# A nanobody against ComEA

The target is competence protein ComEA from Gammaproteobacteria, a DNA-binding protein that helps bacteria take up DNA from their surroundings. The sequence used here may represent one domain of it.

Target sequence: MIRTICLAALLTLGGMTAANDVASEPTVNINQADAATLAEALHGVGLARAEAIVRYREANGGFMTPEELANVSGIGLATVDRNQARIRVSDEE

The binder is a nanobody of 115 residues. Both chains are numbered sequentially, with no antibody numbering scheme.

Starting design: EVQLVESGGGLVQAGESLRLSCAASGSTDSILTMGWYRQPPGKQREGVAAINRYGILSYAESVKGRFAISKANAKNTVYLQMNSLRPEDTAVYYCKVTTTTPFYWGQGTQVTVSS

Backbone model:
Amino acid sequence: MIRTICLAALLTLGGMTAANDVASEPTVNINQADAATLAEALHGVGLARAEAIVRYREANGGFMTPEELANVSGIGLATVDRNQARIRVSDEE
Amino acid sequence: EVQLVESGGGLVQAGESLRLSCAASGSTDSILTMGWYRQPPGKQREGVAAINRYGILSYAESVKGRFAISKANAKNTVYLQMNSLRPEDTAVYYCKVTTTTPFYWGQGTQVTVSS
């Protein structure tokens, strides 16, 4: 069965797929999302740390791997691991 | 205390290939990711390719199919094979090595692709 079905929210606009699926957690592209979106999507990351993510990626050329989030001040590897299923570095599947 | 030695840059014509290398030495057991970033003239630094400690590869969309990253684990050395080079690949290429804290940049090596 297709994930679609339940990603209603993701469809954005189309939050319509049916509910017999287990809802998946939303993901966030850490190279694209603004600080507010990062703070909403990443557990243990408030707005100040999310702003630090944005500053880091602008200064250092973005993230090629999720592990590089641990280079951001105030974010450790434990926080990265907790959010593993939520982090994307690109929009490709 | 990780030391990086980069090599392999230069001037080439469009369509040619180059291979960059970056050797890490010192306290290498803490390394999580090795890879390359580049800074084109007048632009911000951008990611190119990386390989993590489990062998998972990442590539920027603009280089997929043309560039290949690989790692010689016994030497803690990563290589970036750059094929089918285009003028827009002209940049300073920087090796990056990530531990949890700190991370390390190489000094950069110029790659210039003339048309």
């Amino acid at each position: 069965m297709i994930r679609t079905i339940c990603l209603a929210a993701l469809l954005t606009l189309g939050g319509m797929t049916a509910a017999n699926d287990v809802a998946s957690e939303p993901t966030v592209n850490i190279n694209q999302a603004d600080a507010a979106t990062l703070a909403e999507a990443l557990h243990g990351v408030g707005l100040a740390r999310a702003e630090a993510i944005v500053r880091y990626r602008e200064a250092n050329g973005g993230f090629m791997t999720p592990e590089e989030l641990a280079n951001v001040s105030g974010i450790g590897l434990a926080t990265v691991d907790r959010n593993q299923a939520r982090i994307r570095v690109s929009d490709e599947e | 205390e990780v030391q990086l030695v980069e090599s392999g840059g230069g001037l080439v014509q469009a369509g040619e290939s180059l291979r960059l290398s970056c050797a890490a030495s010192g306290s290498t057991d803490s390394i999580l990711t090795m890879g390359w970033y580049r800074q084109p003239p007048g632009k911000q630094r951008e990611g190119v390719a990386a390989i993590n400690r489990y062998g998972i590869l990442s590539y920027a969309e603009s280089v997929k199919g043309r560039f290949a990253i690989s790692k010689a684990n016994a030497k803690n050395t990563v290589y970036l094979q750059m094929n089918s080079l285009r003028p827009e690949d002209t940049a300073v290429y920087y090796c990056k090595v990530t531990t949890t804290t700190p991370f390390y940049w190489g000094q950069g090596t110029q790659v210039t692709v003339s048309s």

The site on ComEA runs from a helix bearing Y56 and N60, through a loop containing M64 and T65, into a helix bearing E67, E68, A70 and N71. A further loop leads to L77. Every structure here is modelled, and each outcome comes from a computed assessment of the interface, not from an experiment.

In the starting design, the nanobody's CDR3 faces the target's Y56, E68, N71 and L77. CDR2 meets the target's M64 and E67, and CDR1 reaches T65 and L77. From the framework, Y37 lies along the target's G61 to M64 and hydrogen bonds to E68. Each round applies one or two swaps to the best design so far and is compared with it.

## The CDR loops around the target's T65, N71 and L77

The first round combines T33→Y in CDR1 with Y59→W in CDR2, and predicted affinity is lower. The binder's T33 lies against the target's T65 and hydrogen bonds to it, while Y59 only grazes the target's M64. The variant cannot be placed on the target with confidence. A tyrosine may be too large for the space beside T65, but the two swaps cannot be judged apart.

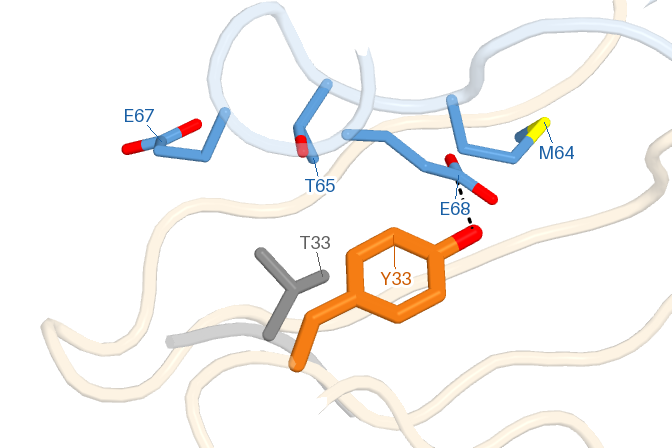
T33→Y near the target's M64, T65, E67 and E68, with the old side chain gray, the new one orange and the target's residues blue. Throughout, dashed lines are the polar contacts of just the one model drawn; some don't hold up in repeat predictions, and the text doesn't count them.

Round 2 makes the CDR3 swap T100→E, which leaves predicted affinity about the same. Threonine rests against the target's L77; glutamate keeps that contact and adds a hydrogen bond to the L77 backbone. The cost of drawing a charged group out of water may cancel the new bond. The starting design stays in place.

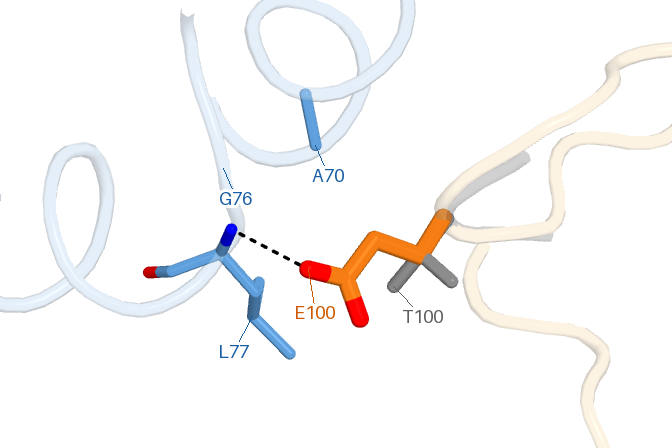
T100→E beside the target's A70, G76 and L77.

With Y59→T and F103→V in round 3, predicted affinity falls. The binder's F103 lies against the target's Y56 and N71, offering a broad, flat surface that valine cannot match. That loss is a plausible cause, although the binder's Y59 also loses its ring, and no reliable pose emerges to settle the matter.

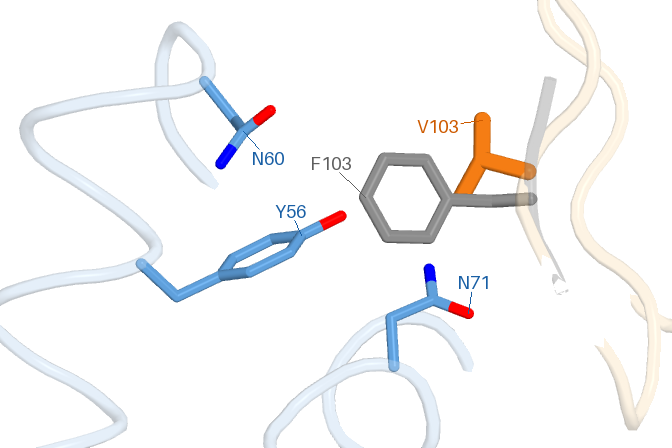
F103→V with the target's Y56, N60 and N71.

Round 4 pairs T33→V with T99→Q and gives higher predicted affinity. Valine has nearly the shape of threonine, with a methyl in place of the hydroxyl. It gives up the hydrogen bond to the target's T65 but nestles against both T65 and E67. The binder's residue 99 brushes the target's N71 before and after, while its neighbor T98 gains close contact with N71. Better packing may explain the gain, but neither swap can claim it alone. Both carry forward into the new best design so far.

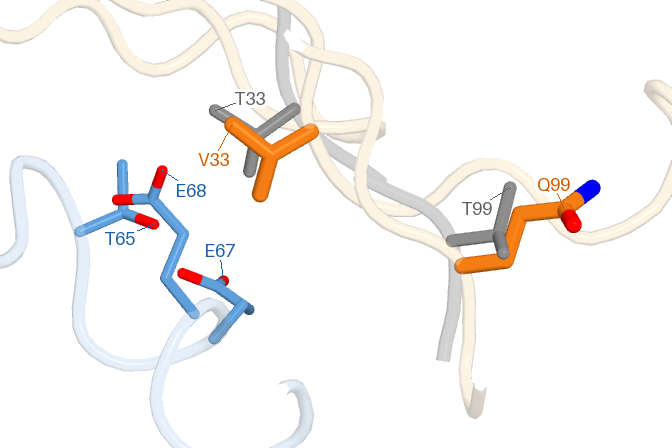
T33→V and T99→Q, with the target's T65, E67 and E68.

## CDR3 at the target's E68 and N71

In round 5, T98→H makes predicted affinity much lower. The binder's T98 fits against the target's E68 and N71 and hydrogen bonds to N71. With histidine there, the model finds no convincing binding arrangement, which suggests that the space is too tight for a ring.

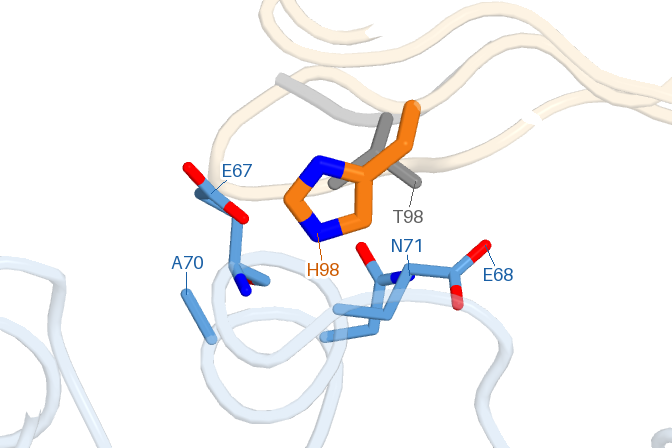
T98→H among the target's E67, E68, A70 and N71.

Round 6 tries T98→N with Q99→H, and predicted affinity is lower. Asparagine preserves the hydrogen bond to the target's N71 but loses threonine's close fit against E68 and N71. H99 makes no lasting contact with the target, where glutamine had a faint one. The binder's K96 gains a hydrogen bond to N71, so hydrogen bonding to that residue is evidently not enough by itself. T98 and Q99 stay.

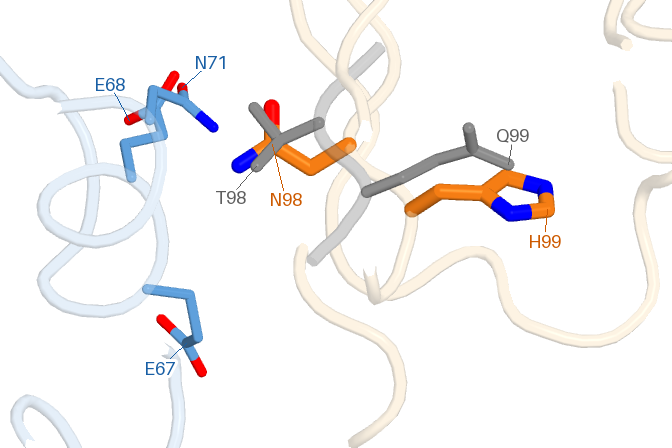
T98→N and Q99→H, with the target's E67, E68 and N71.

## CDR2 and the target's M64

A50→Y and S58→Y come together in round 7, and predicted affinity drops sharply. Both of the original binder residues are small and sit against the target's M64, with S58 also hydrogen bonding to its backbone. The variant has no dependable pose. Tyrosines at both positions probably fill the room that the methionine needs.

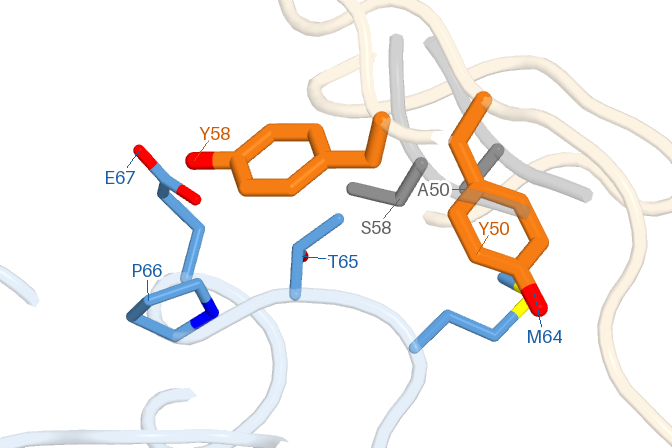
S58→Y and A50→Y beside the target's M64, T65, P66 and E67.

Round 8 makes A50→D and Y59→N, for a much lower predicted affinity. Aspartate puts a charge where the binder's methyl group met the target's nonpolar M64, and asparagine replaces a ring that skimmed the same residue. The complex cannot be modelled with confidence. Burying a charge against methionine is a likely penalty, though it is not tested alone.

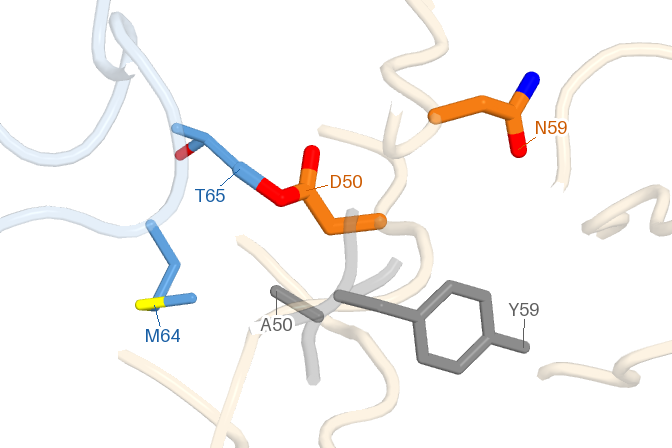
A50→D and Y59→N near the target's M64 and T65.

## CDR3 from the target's Y56 to L77, and CDR2 alongside

T100→W, the sole swap of round 9, lowers predicted affinity. In the best design so far, the binder's T100 makes only glancing contact with the target's A70 and L77. Tryptophan extends to N71 and G76 as well, yet settles firmly against none of them. The binder's K96 gains a hydrogen bond to N71, while V33 loses contact with the target's E67. The large ring appears to find no pocket here.

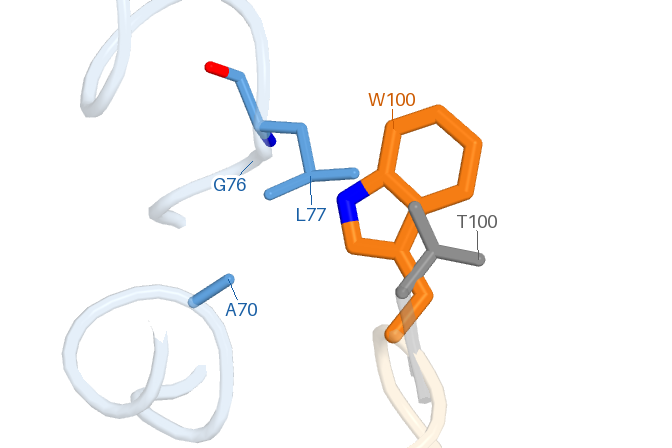
T100→W beside the target's A70, G76 and L77.

Round 10 joins T100→E to F103→S, and predicted affinity is lower. Glutamate leans on the target's L77. The binder's F103 had covered the target's Y56, N60 and N71, whereas serine hardly reaches Y56 and N71. Since T100→E alone was neutral in the starting design, the missing aromatic ring is the likelier cause.

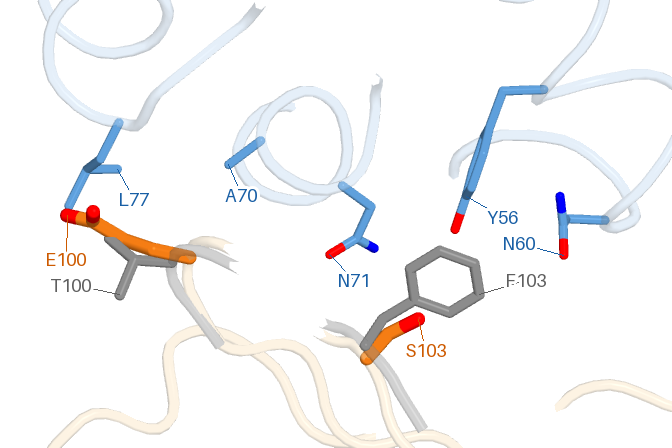
F103→S and T100→E, with the target's Y56, N60, A70, N71 and L77.

With S58→N and F103→V in round 11, predicted affinity is far lower. N58 stays against the target's M64 but lacks serine's hydrogen bond to the backbone. V103 retains contact with the target's N71 and loses Y56 and N60. Separate parts of the interface thus seem to weaken together, and a new hydrogen bond from the binder's T100 backbone to N71 does not make up for it.

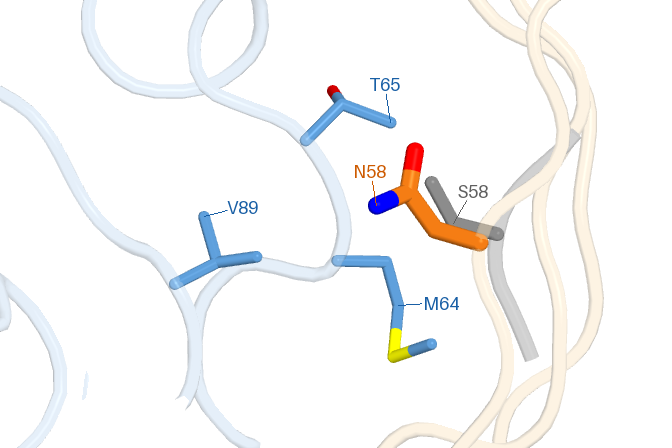
S58→N with the target's M64, T65 and V89.

Round 12 introduces T100→A and T101→Q, and predicted affinity rises. Both threonines had only light contact with the target. Now the backbone of the binder's A100 hydrogen bonds to the target's N71, as does K96, and Q101 bonds to the backbone of the target's A70, V72 and I75. Glutamine's long reach and amide tip suit the backbone groups exposed where a helix turns into a loop, and alanine may let CDR3 draw closer. The gain belongs to the pair, and both swaps join the best design so far.

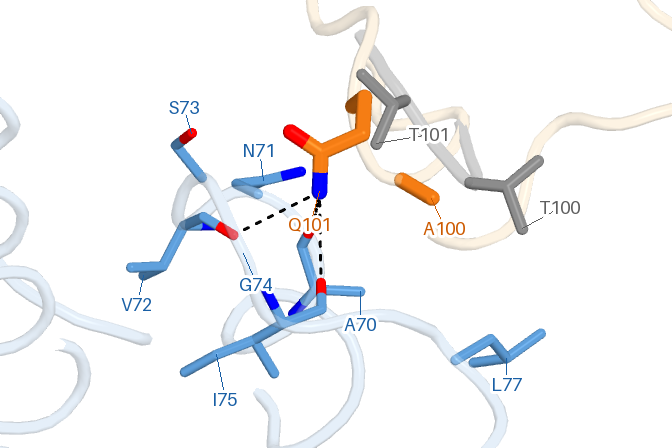
T101→Q and T100→A along the target's A70 to I75 and L77.

## CDR2 and CDR3 along the target's E67 to L77

The CDR2 swap N52→T in round 13 leaves predicted affinity essentially unchanged. Asparagine touches the target's E67 and hydrogen bonds to it, whereas the shorter threonine rests against T65. The binder's V33 also loses E67, while A100 gains contact with the target's L77. These exchanges seem to balance, suggesting that the bond to E67 is replaceable. N52 is retained.

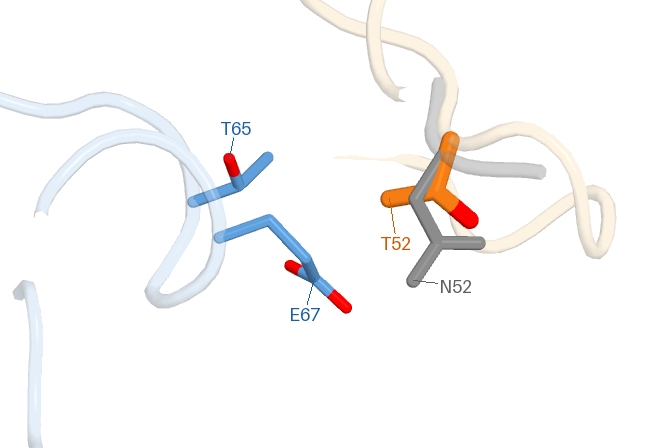
N52→T beside the target's T65 and E67.

In round 14, T98→S yields higher predicted affinity. Serine keeps the hydrogen bond to the target's N71 and sheds only a methyl group. The other change is that the binder's V33 loses contact with the target's T65, so the contacts do not explain the gain. A tight space that favors a small hydroxyl side chain would fit this result and those with histidine and asparagine. S98 becomes part of the best design so far.

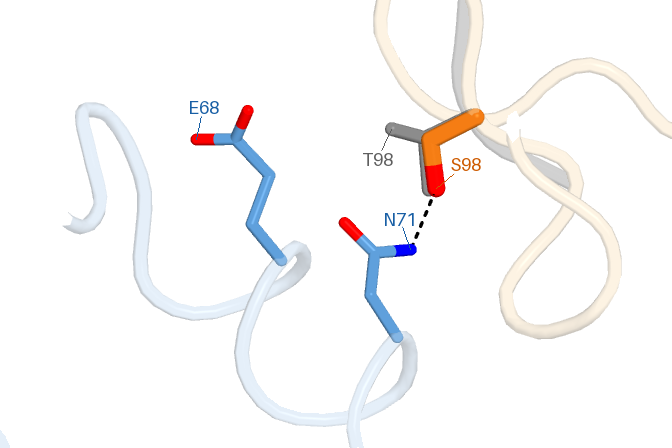
T98→S with the target's E68 and N71.

Round 15 combines N52→K with A100→H, and predicted affinity is much lower. Lysine trades the hydrogen bond to the target's E67 for a salt bridge and lies against T65 and E67. Histidine keeps alanine's backbone bond to the target's N71 and its contact with A70, adding G76 and L77. The contacts look richer and do not account for the loss. Strain or the burial of polar groups could be responsible, at either position.

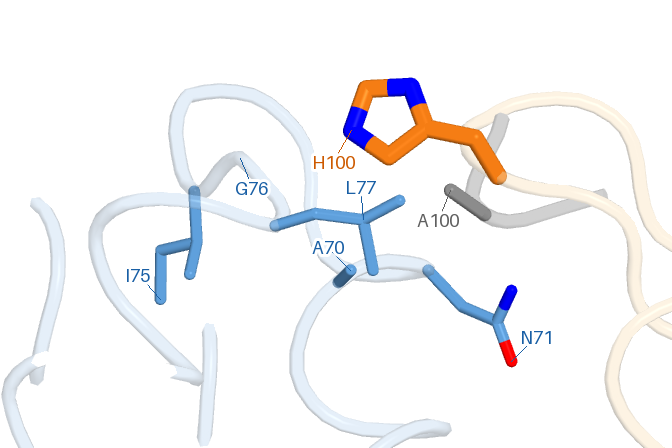
A100→H among the target's A70, N71, I75, G76 and L77.

After A100→E and Q101→R in round 16, predicted affinity holds about level. Arginine loses glutamine's bonds to the target's backbone and only skims A70, N71 and I75. Glutamate, however, contacts the target's L77 and bonds to its backbone. The target's N71 loses hydrogen bonds from the binder's K96 and residue 100 but gains one from the Q99 backbone, and the binder's V33 regains contact with the target's T65. CDR3 apparently has more than one workable way to hold this edge. A100 and Q101 remain.

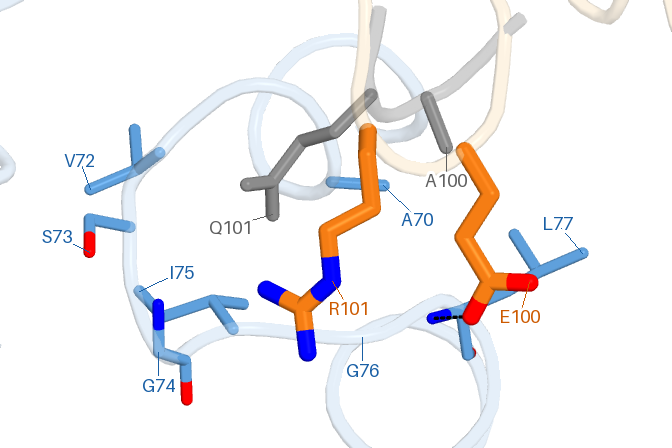
Q101→R and A100→E along the target's A70, V72, S73, G74, I75, G76 and L77.

## The target's Y56 to N71, across the CDRs

Round 17 brings N52→Q and S58→L, with a steep fall in predicted affinity. Q52 touches the target's T65 and E67 without asparagine's hydrogen bond. L58 touches the target's M64 and T65, but its side chain cannot bond to the M64 backbone. The binder's R53 forms salt bridges with the target's E67 and D81, while the binder's K96 and A100 lose their bonds to the target's N71. Such distant changes suggest that the longer side chains shift the whole nanobody.

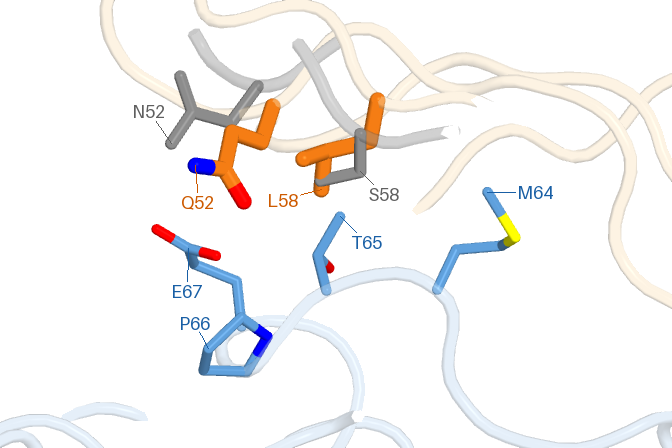
S58→L and N52→Q beside the target's M64, T65, P66 and E67.

K96→R and F103→W in round 18 leave predicted affinity far lower. The binder's K96 hydrogen bonds to the target's Y56 and N71 and forms a salt bridge with E68; arginine keeps only the bond to Y56. Tryptophan still meets the target's Y56 and N71 but misses N60, and the binder's A100 loses its bond to N71. Both swaps conserve chemical character, so the added bulk and altered geometry are probably at fault.

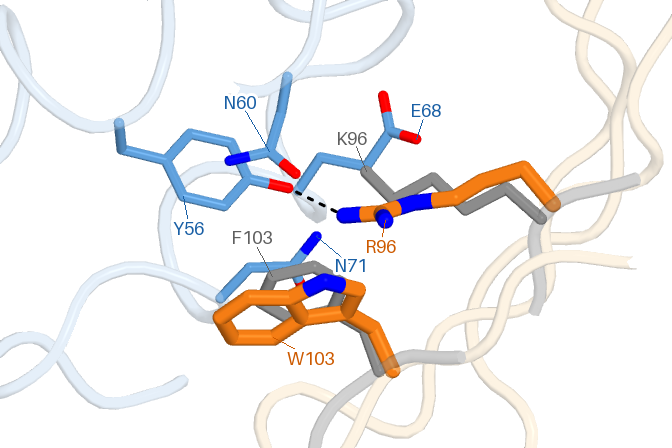
F103→W and K96→R with the target's Y56, N60, E68 and N71.

Round 19 makes V33→K and S58→V, and predicted affinity is much lower. The binder's V33 sits against the target's E68, which might seem a natural partner for lysine, but the variant yields no trustworthy pose. Lysine may be too long for this space, and valine lacks the hydroxyl that S58 offers the target's M64 backbone. Either could contribute.

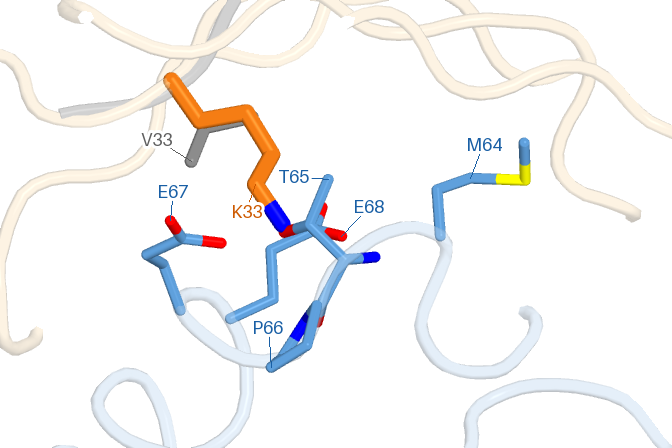
V33→K near the target's M64, T65, P66, E67 and E68, with the variant laid onto the earlier design's pose.

## The whole interface

The best design overall is that of round 14, carrying T33→V, T98→S, T99→Q, T100→A and T101→Q. Its predicted affinity is far higher than that of the starting design, and its interface is modelled with confidence.

Final design: EVQLVESGGGLVQAGESLRLSCAASGSTDSILVMGWYRQPPGKQREGVAAINRYGILSYAESVKGRFAISKANAKNTVYLQMNSLRPEDTAVYYCKVSQAQPFYWGQGTQVTVSS

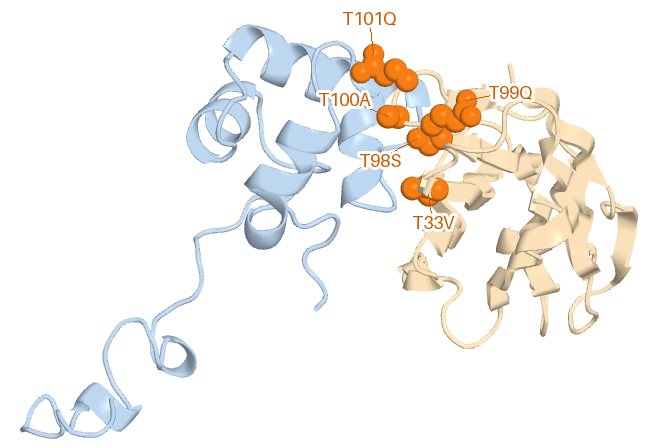
The final complex, with the target pale blue, the binder pale orange and the side chains that differ from the start as orange spheres.

## What ComEA wants from a binder

The predictions favor a close-fitting polar center around the target's E68 and N71. On the binder, that means lysine at 96 to link the target's Y56, E68 and N71, a small hydroxyl side chain at 98, and phenylalanine at 103 to cover the target's Y56, N60 and N71. The binder's framework residues Y37 and W105 add hydrogen bonds on either flank, though neither is varied.

Around the target's M64, the predictions favor small binder residues: alanine at 50, and serine at 58 for its bond to the target's backbone. A compact valine suits position 33, and position 52 accepts asparagine or threonine. Toward the target's A70 to L77, the binder should reach the exposed backbone, as A100 with Q101 does, or E100 with R101 about equally well.

The predictions disfavor rings at binder positions 98 and 100. They also disfavor designs that enlarge 50 or 58, put long or bulky residues at 33, or replace Y59, K96 or F103, although this evidence comes from paired swaps. Extra contacts and new salt bridges are no guarantee of higher predicted affinity on this surface, which appears to reward side chains that are just large enough to reach their partners.